Side-chain requirements of a minibinder against a putative Theileria parva N-terminal acetyltransferase

The site on the putative N-terminal acetyltransferase of Theileria parva posed a problem of mixed chemistry. Aromatic and aliphatic side chains, many on loops, lay among charged groups of both signs, so a binder had to cover nonpolar surface while leaving those charges paired or solvated.

The target sequence was: MMENLYSTYKIRKMTVNDIKTIDNIKSDEFTIIYPDQIYHRFVKNFPNLSLVLEVDDNMEGFIIGSNTTSEGVHYGHITSIFISKGFRRCGFGAKLMTEFEENSKNLKCKYVNLFVNHRNTTAIEFYKKLDYYVHVTIPNYYDDTDDAFEMRKTLVY

The starting design, a helical minibinder of 91 residues, was: MLSREEVLEELFEFLEDMIQILKKYSSNSEDKEKLIKAVEQQIERAKKMFESKGGKMSPDEIEDLLINAQELLIKVAKYIKKNRKNKKKKQ

The predicted pose of the binder on its target:
């Protein structure tokens, strides 16, 4: 799908008002939309890792995630990234990922990780182009049938 | 930056939220009760691991809990989407 005449975009922190817009998004095979309460938690607890993409003043994508420390290794975890169908393959996914990664660096994260269904080859290729690599395979993670890849990117300071 | 204890506290609150979300849905389905039980069992497992280790869980143990919590969140989200029309109207 081609982006035609949109000349402006903005990445900003997600607000509680955005959650109603997200609630109306239709899920597909690989898009999981969570209950509103979950987005409220991310906005409250991880405001720098809960971001919205606006194109011409409309929400056309978002990313949510968290950061945590385990044995002195701090990392960011992407829970969900979404781009509206008409705006995919225009570089907006990469812009959201890059902002998440930069905010993760400001939070002292060593790497960012995510889980992806092994059958979602389009998303896997997208993450690989952004220098994510498959770290482990988790068998039967999705619906007790599909494997997940945990993919990671080491952040460079 | 969150400490190890803060990560675990956030995990417990996250799991409790899943239970509260599920309870807002109308009367007992076997699938809903199975999910609530699964989340409750994860909370109990995490508590027992934390207590048995004197509050000193390894990084791998904490990561396993976070991975399992994410798996449960996905199951809860799919249940909610499938059953959105059956949500109790008196909130």
């Amino acid at each position: 799908m081609m982006e035609n005449l949109y000349s402006t975009y903005k990445i900003r922190k997600m607000t509680v008002n955005d959650i109603k817009t997200i609630d109306n998004i239709k899920s597909d095979e690989f898009t999981i939309i969570y209950p509103d309460q979950i987005y409220h938690r991310f906005v409250k607890n991880f405001p720098n890792l809960s971001l919205v993409l606006e194109v011409d003043d409309n929400m056309e994508g978002f990313i949510i995630g968290s950061n945590t420390t385990s044995e002195g290794v701090h990392y960011g975890h992407i829970t969900s990234i979404f781009i509206s169908k008409g705006f995919r393959r225009c570089g907006f996914g990469a812009k959201l990922m890059t902002e998440f990664e930069e905010n993760s660096k400001n939070l002292k994260c060593k790497y960012v990780n995510l889980f992806v269904n092994h059958r979602n080859t389009t998303a896997i290729e997208f993450y690989k182009k952004l220098d994510y690599y498959v770290h482990v395979t988790i068998p039967n993670y999705y619906d007790d049938t599909d494997d997940a890849f945990e993919m990671r990117k080491t952040l460079v300071y | 930056m969150l400490s190890r204890e803060e990560v675990l506290e956030e995990l417990f609150e996250f799991l409790e939220d899943m239970i509260q979300i599920l309870k807002k849905y109308s009367s007992n389905s076997e699938d809903k009760e199975k999910l609530i039980k699964a989340v409750e069992q994860q909370i109990e497992r995490a508590k027992k691991m934390f207590e048995s280790k004197g509050g000193k869980m390894s990084p791998d143990e904490i990561e396993d809990l976070l991975i399992n919590a994410q798996e449960l969140l996905i199951k809860v989200a799919k249940y909610i989407k499938k059953n959105r029309k059956n949500k109790k109207k008196k909130q």

Every structure and outcome described here was computed, and none was measured. Each trial compared one substitution in the binder with the baseline, the highest-ranking design up to that point, and only a substitution that ranked higher was carried forward.

Trial 1. I62→L, in helix 3, ranked far higher than the starting design and became the baseline. The isoleucine had made no stable contact with the target, and the leucine only grazed target T69. Elsewhere, binder E10 gained a backbone hydrogen bond to target R41 and contact with target F46. The benefit may therefore have been indirect, with the differently branched side chain adjusting how the helices sat.

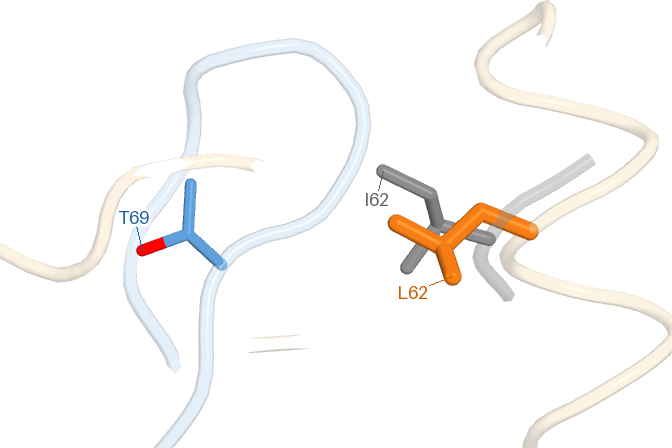
Binder I62→L beside target T69, with the old side chain in gray, the new one in orange and the target in blue. These views use one predicted model apiece and draw its polar contacts as dashes; the text goes by what most predictions agree on, which may be fewer bonds.

Trial 2. A77→S, in helix 3, ranked lower than the baseline. Both residues rested against target Y34, but binder E10 lost its backbone hydrogen bond to target R41. A hydroxyl is costly to remove from water, and may have suited this aromatic surface less well than a plain methyl group.

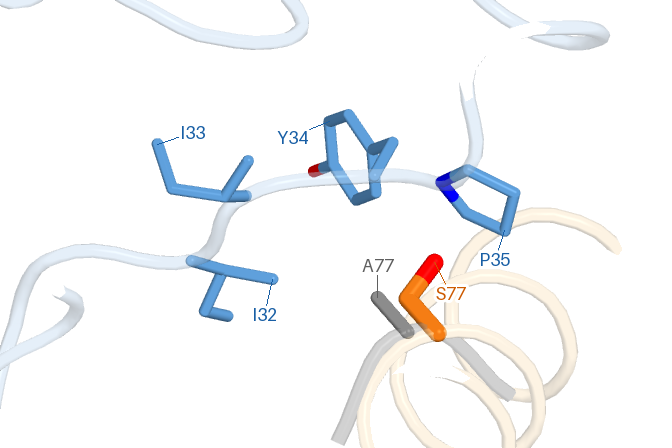
Binder A77→S with target I32, I33, Y34 and P35.

Trial 3. With I74→K, in helix 3, the design ranked far lower. The isoleucine had lain against target I32 and Y142, whereas the variant could not be placed reliably on the target. The likely difficulty was a charge introduced into a nonpolar contact.

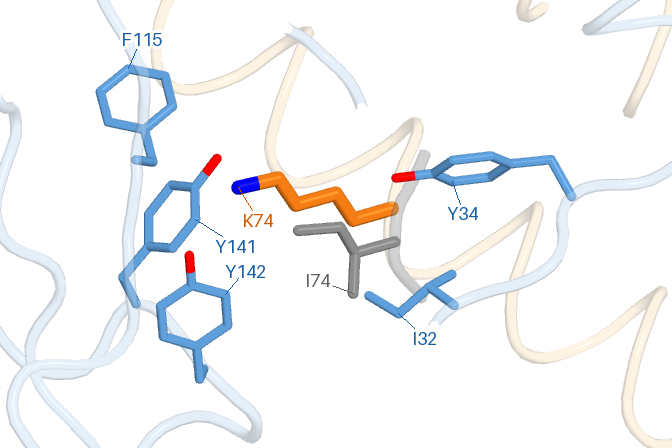
Binder I74→K, superimposed on the baseline pose, with target I32, Y34, F115, Y141 and Y142.

Trial 4. V7→I, in helix 1, lowered the ranking. Contact with target T69 persisted, but binder L2 lost its backbone hydrogen bond to that residue, and binder E10 lost both its backbone bond to target R41 and its contact with F46. One extra carbon seemed enough to displace neighbouring interactions.

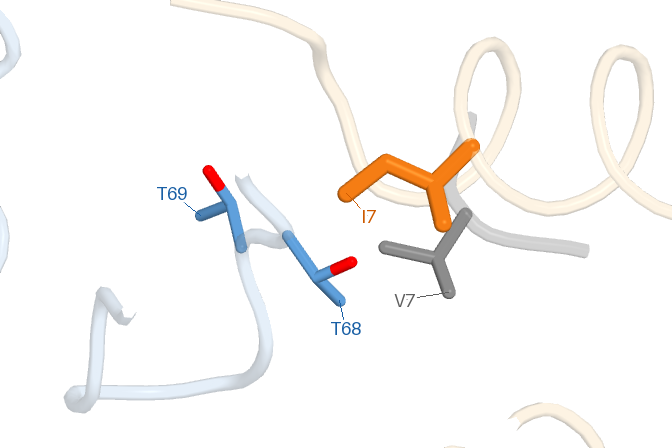
Binder V7→I beside target T68 and T69.

Trial 5. The helix 1 substitution F14→W ranked far lower. The phenylalanine had leaned on target R41, an arginine also engaged by binder E10, E13 and D17. No dependable model of the complex emerged with tryptophan, whose larger ring perhaps did not fit this crowded arrangement.

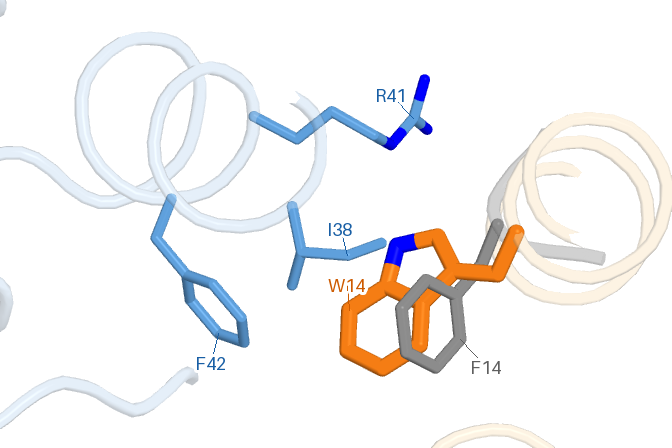
Binder F14→W with target I38, R41 and F42.

Trial 6. L2→E, in the N-terminal loop, left the ranking essentially unchanged and was not kept. The leucine had formed a backbone hydrogen bond to target T69, while the glutamate bonded to target T68 and the backbone of T69. The additional bond may merely have replaced one with water.

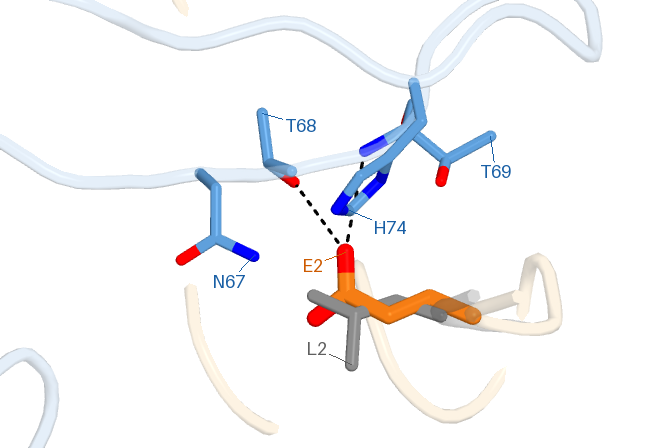
Binder L2→E with target N67, T68, T69 and H74.

Trial 7. A far lower ranking followed E13→Q, in helix 1. The salt bridge to target R41 gave way to a glancing contact, and binder E10 lost its backbone bond to R41 and its contact with target F46. Since glutamine is nearly the same size as glutamate, the negative charge was probably what mattered.

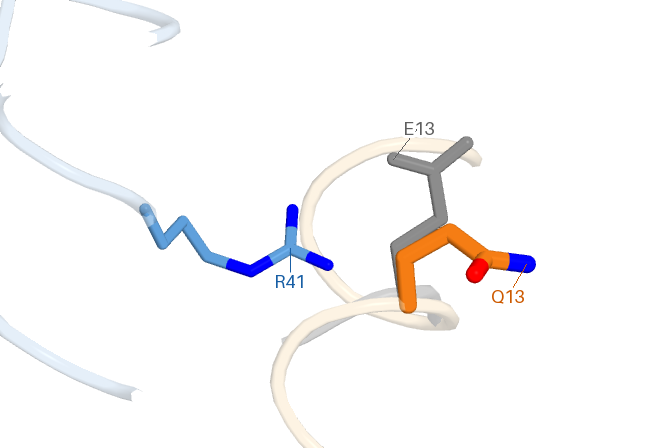
Binder E13→Q beside target R41.

Trial 8. V7→F ranked lower. The ring met target T68 where the valine had met T69. Binder I67 gained a backbone hydrogen bond to target Y141, but binder E10 again lost its backbone bond to target R41 and its contact with F46. Together with trial 4, this suggested that extra bulk at position 7 disturbed the seating of helix 1.

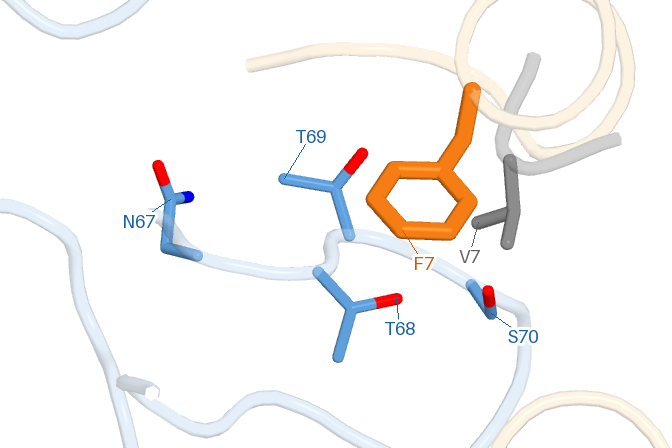
Binder V7→F with target N67, T68, T69 and S70.

Trial 9. The design carrying I21→K, in helix 1, ranked far lower. The isoleucine had nestled among target P35, Q37 and I38, and with lysine the binder's position became uncertain. A flexible, charged side chain was presumably a poor match for this largely nonpolar patch.

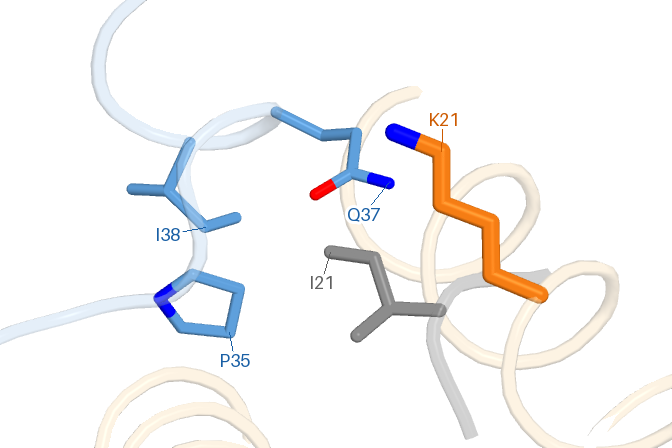
Binder I21→K, superimposed on the baseline pose, with target P35, Q37 and I38.

Trial 10. I74→M ranked lower than the baseline. Methionine kept the contacts with target I32 and Y142 and added Y141, but the salt bridge between binder E63 and target R152 was lost. That loss, or the cost of ordering a more flexible side chain, may have outweighed the wider contact.

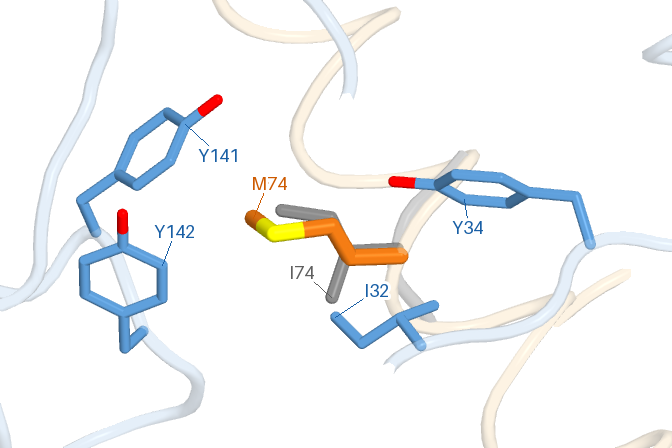
Binder I74→M with target I32, Y34, Y141 and Y142.

Trial 11. A77→L placed the design far lower. The alanine had sat against target Y34, and the leucine variant yielded no trustworthy arrangement of the two proteins. Read alongside the serine result, this implied a tight space suited to a residue both small and nonpolar.

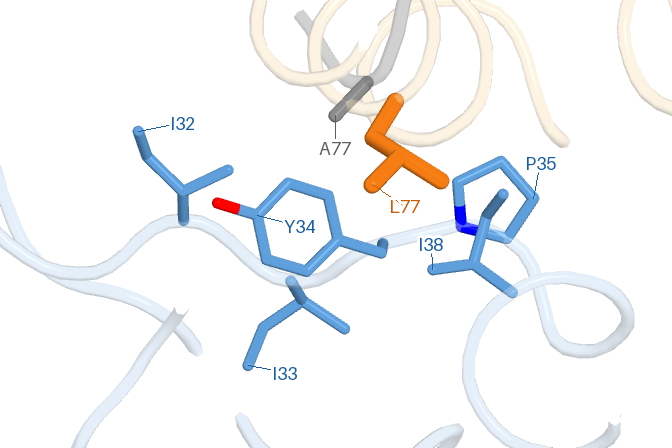
Binder A77→L, superimposed on the baseline pose, with target I32, I33, Y34, P35 and I38.

Trial 12. L73→I, in helix 3, ranked far lower. The leucine had contacted target Y34 and I38, but with its isomer the complex could not be modelled with confidence. Shape was the probable cause, because isoleucine branches closer to the backbone and fills space differently.

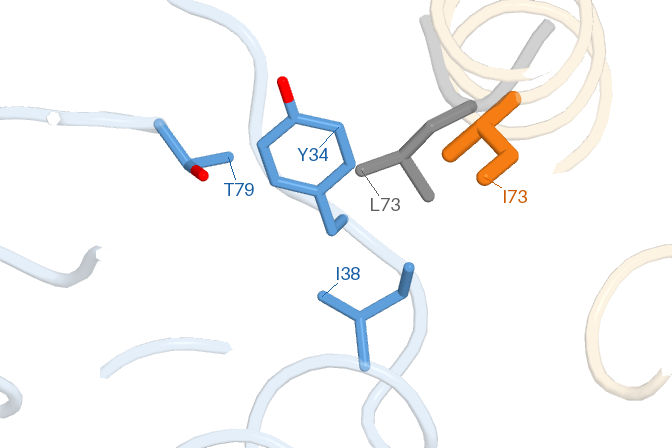
Binder L73→I with target Y34, I38 and T79.

Trial 13. E71→Q, in helix 3 of the binder, ranked higher and joined I62→L in the baseline. The glutamate had touched target Y141 and made a backbone hydrogen bond to it, but lay near the like charge of target D144. Glutamine preserved both interactions and added a hydrogen bond to the Y141 backbone. The amide plausibly helped both by removing the repulsion and by supplying a donor that a carboxylate lacks.

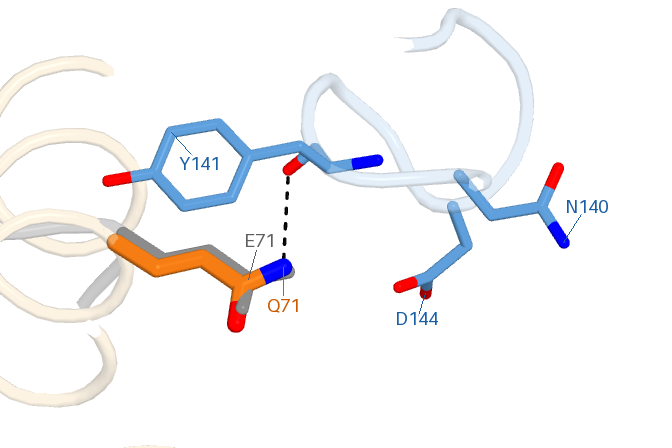
Binder E71→Q with target N140, Y141 and D144.

Trial 14. Q70→D, in helix 3, ranked about level with the new baseline and was set aside. Aspartate retained the contacts with target H77 and F115 and gained a hydrogen bond to H77. The cost of partly burying a charge may have cancelled that gain.

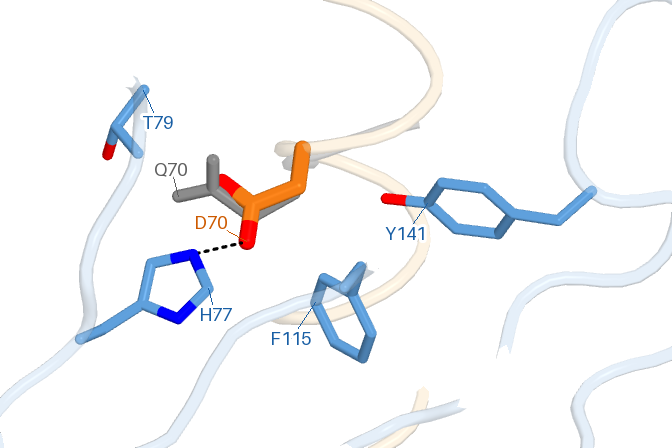
Binder Q70→D with target H77, T79, F115 and Y141.

Trial 15. The ranking scarcely moved with D60→K, in helix 3. The aspartate had been close to the negative charge of target E71, while the lysine only brushed that residue and formed no salt bridge. Charge at this position was perhaps largely screened by solvent.

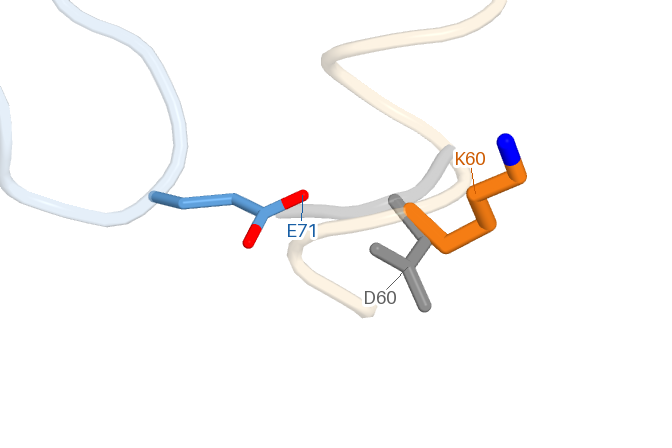
Binder D60→K beside target E71.

Trial 16. I67→V, in helix 3, made no appreciable difference to the ranking. Valine still reached target F115, and binder I74 picked up a contact with target Y141. The extra carbon of isoleucine appeared dispensable.

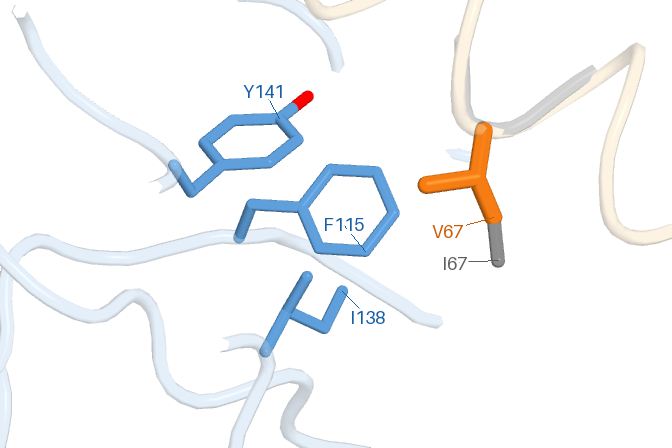
Binder I67→V with target F115, I138 and Y141.

Trial 17. I74→F ranked about the same as the baseline and was not adopted. The ring maintained contact with target I32 and Y142 and extended to D143, while binder Q70 gained a hydrogen bond to target H77. Given the lysine and methionine results, the position seemed to prefer a fairly rigid hydrophobic group, with no reward for greater reach.

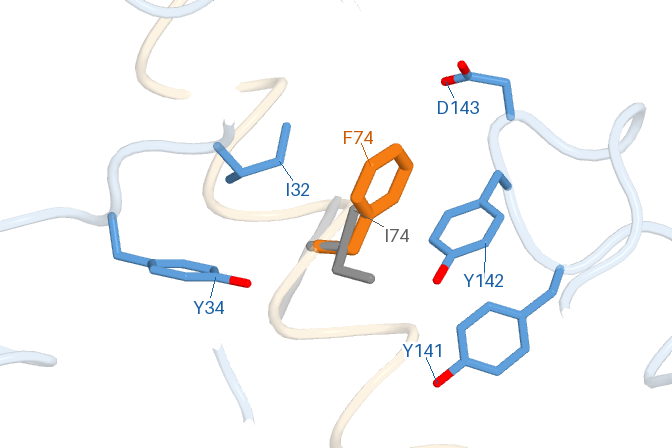
Binder I74→F with target I32, Y34, Y141, Y142 and D143.

The best design overall combined I62→L + E71→Q. It ranked far higher than the starting design, and its interface was predicted with confidence.

Its sequence was: MLSREEVLEELFEFLEDMIQILKKYSSNSEDKEKLIKAVEQQIERAKKMFESKGGKMSPDELEDLLINAQQLLIKVAKYIKKNRKNKKKKQ

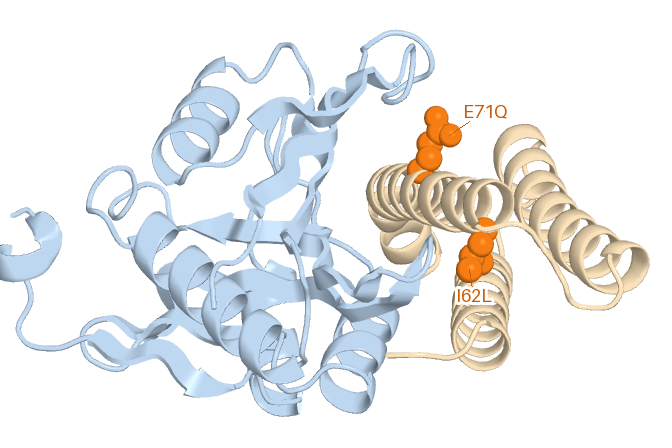
The final complex, with the target in pale blue, the binder in pale orange and the side chains changed by I62→L + E71→Q as orange spheres.

Taken together, the predictions favored a closely fitted nonpolar surface against target I32, Y34, P35, I38 and Y142. On the binder, this meant isoleucine at 21, leucine at 73, isoleucine or phenylalanine at 74, and alanine at 77. Around target R41 they favored phenylalanine at binder position 14 and a negative charge at 13, accompanied by salt bridges from E10 and D17, which were not varied. Leucine was preferred at binder position 62, and at 71 a neutral amide able to bond to the backbone of target Y141. Binder E63, K75, K78 and R84 formed further modelled salt bridges, with target R152, D144, D143 and D23 respectively, although their contributions went untested.

The predictions disfavored lysine in the nonpolar contacts, added bulk at binder positions 7, 14 and 77, and loss of the charge at 13, as well as the subtler changes to isoleucine at 73, methionine at 74 and serine at 77. Positions 2, 60, 67 and 70 each tolerated the one alternative tried. Predicted binding appeared to depend more on side-chain shape and the placement of charge than on adding contacts.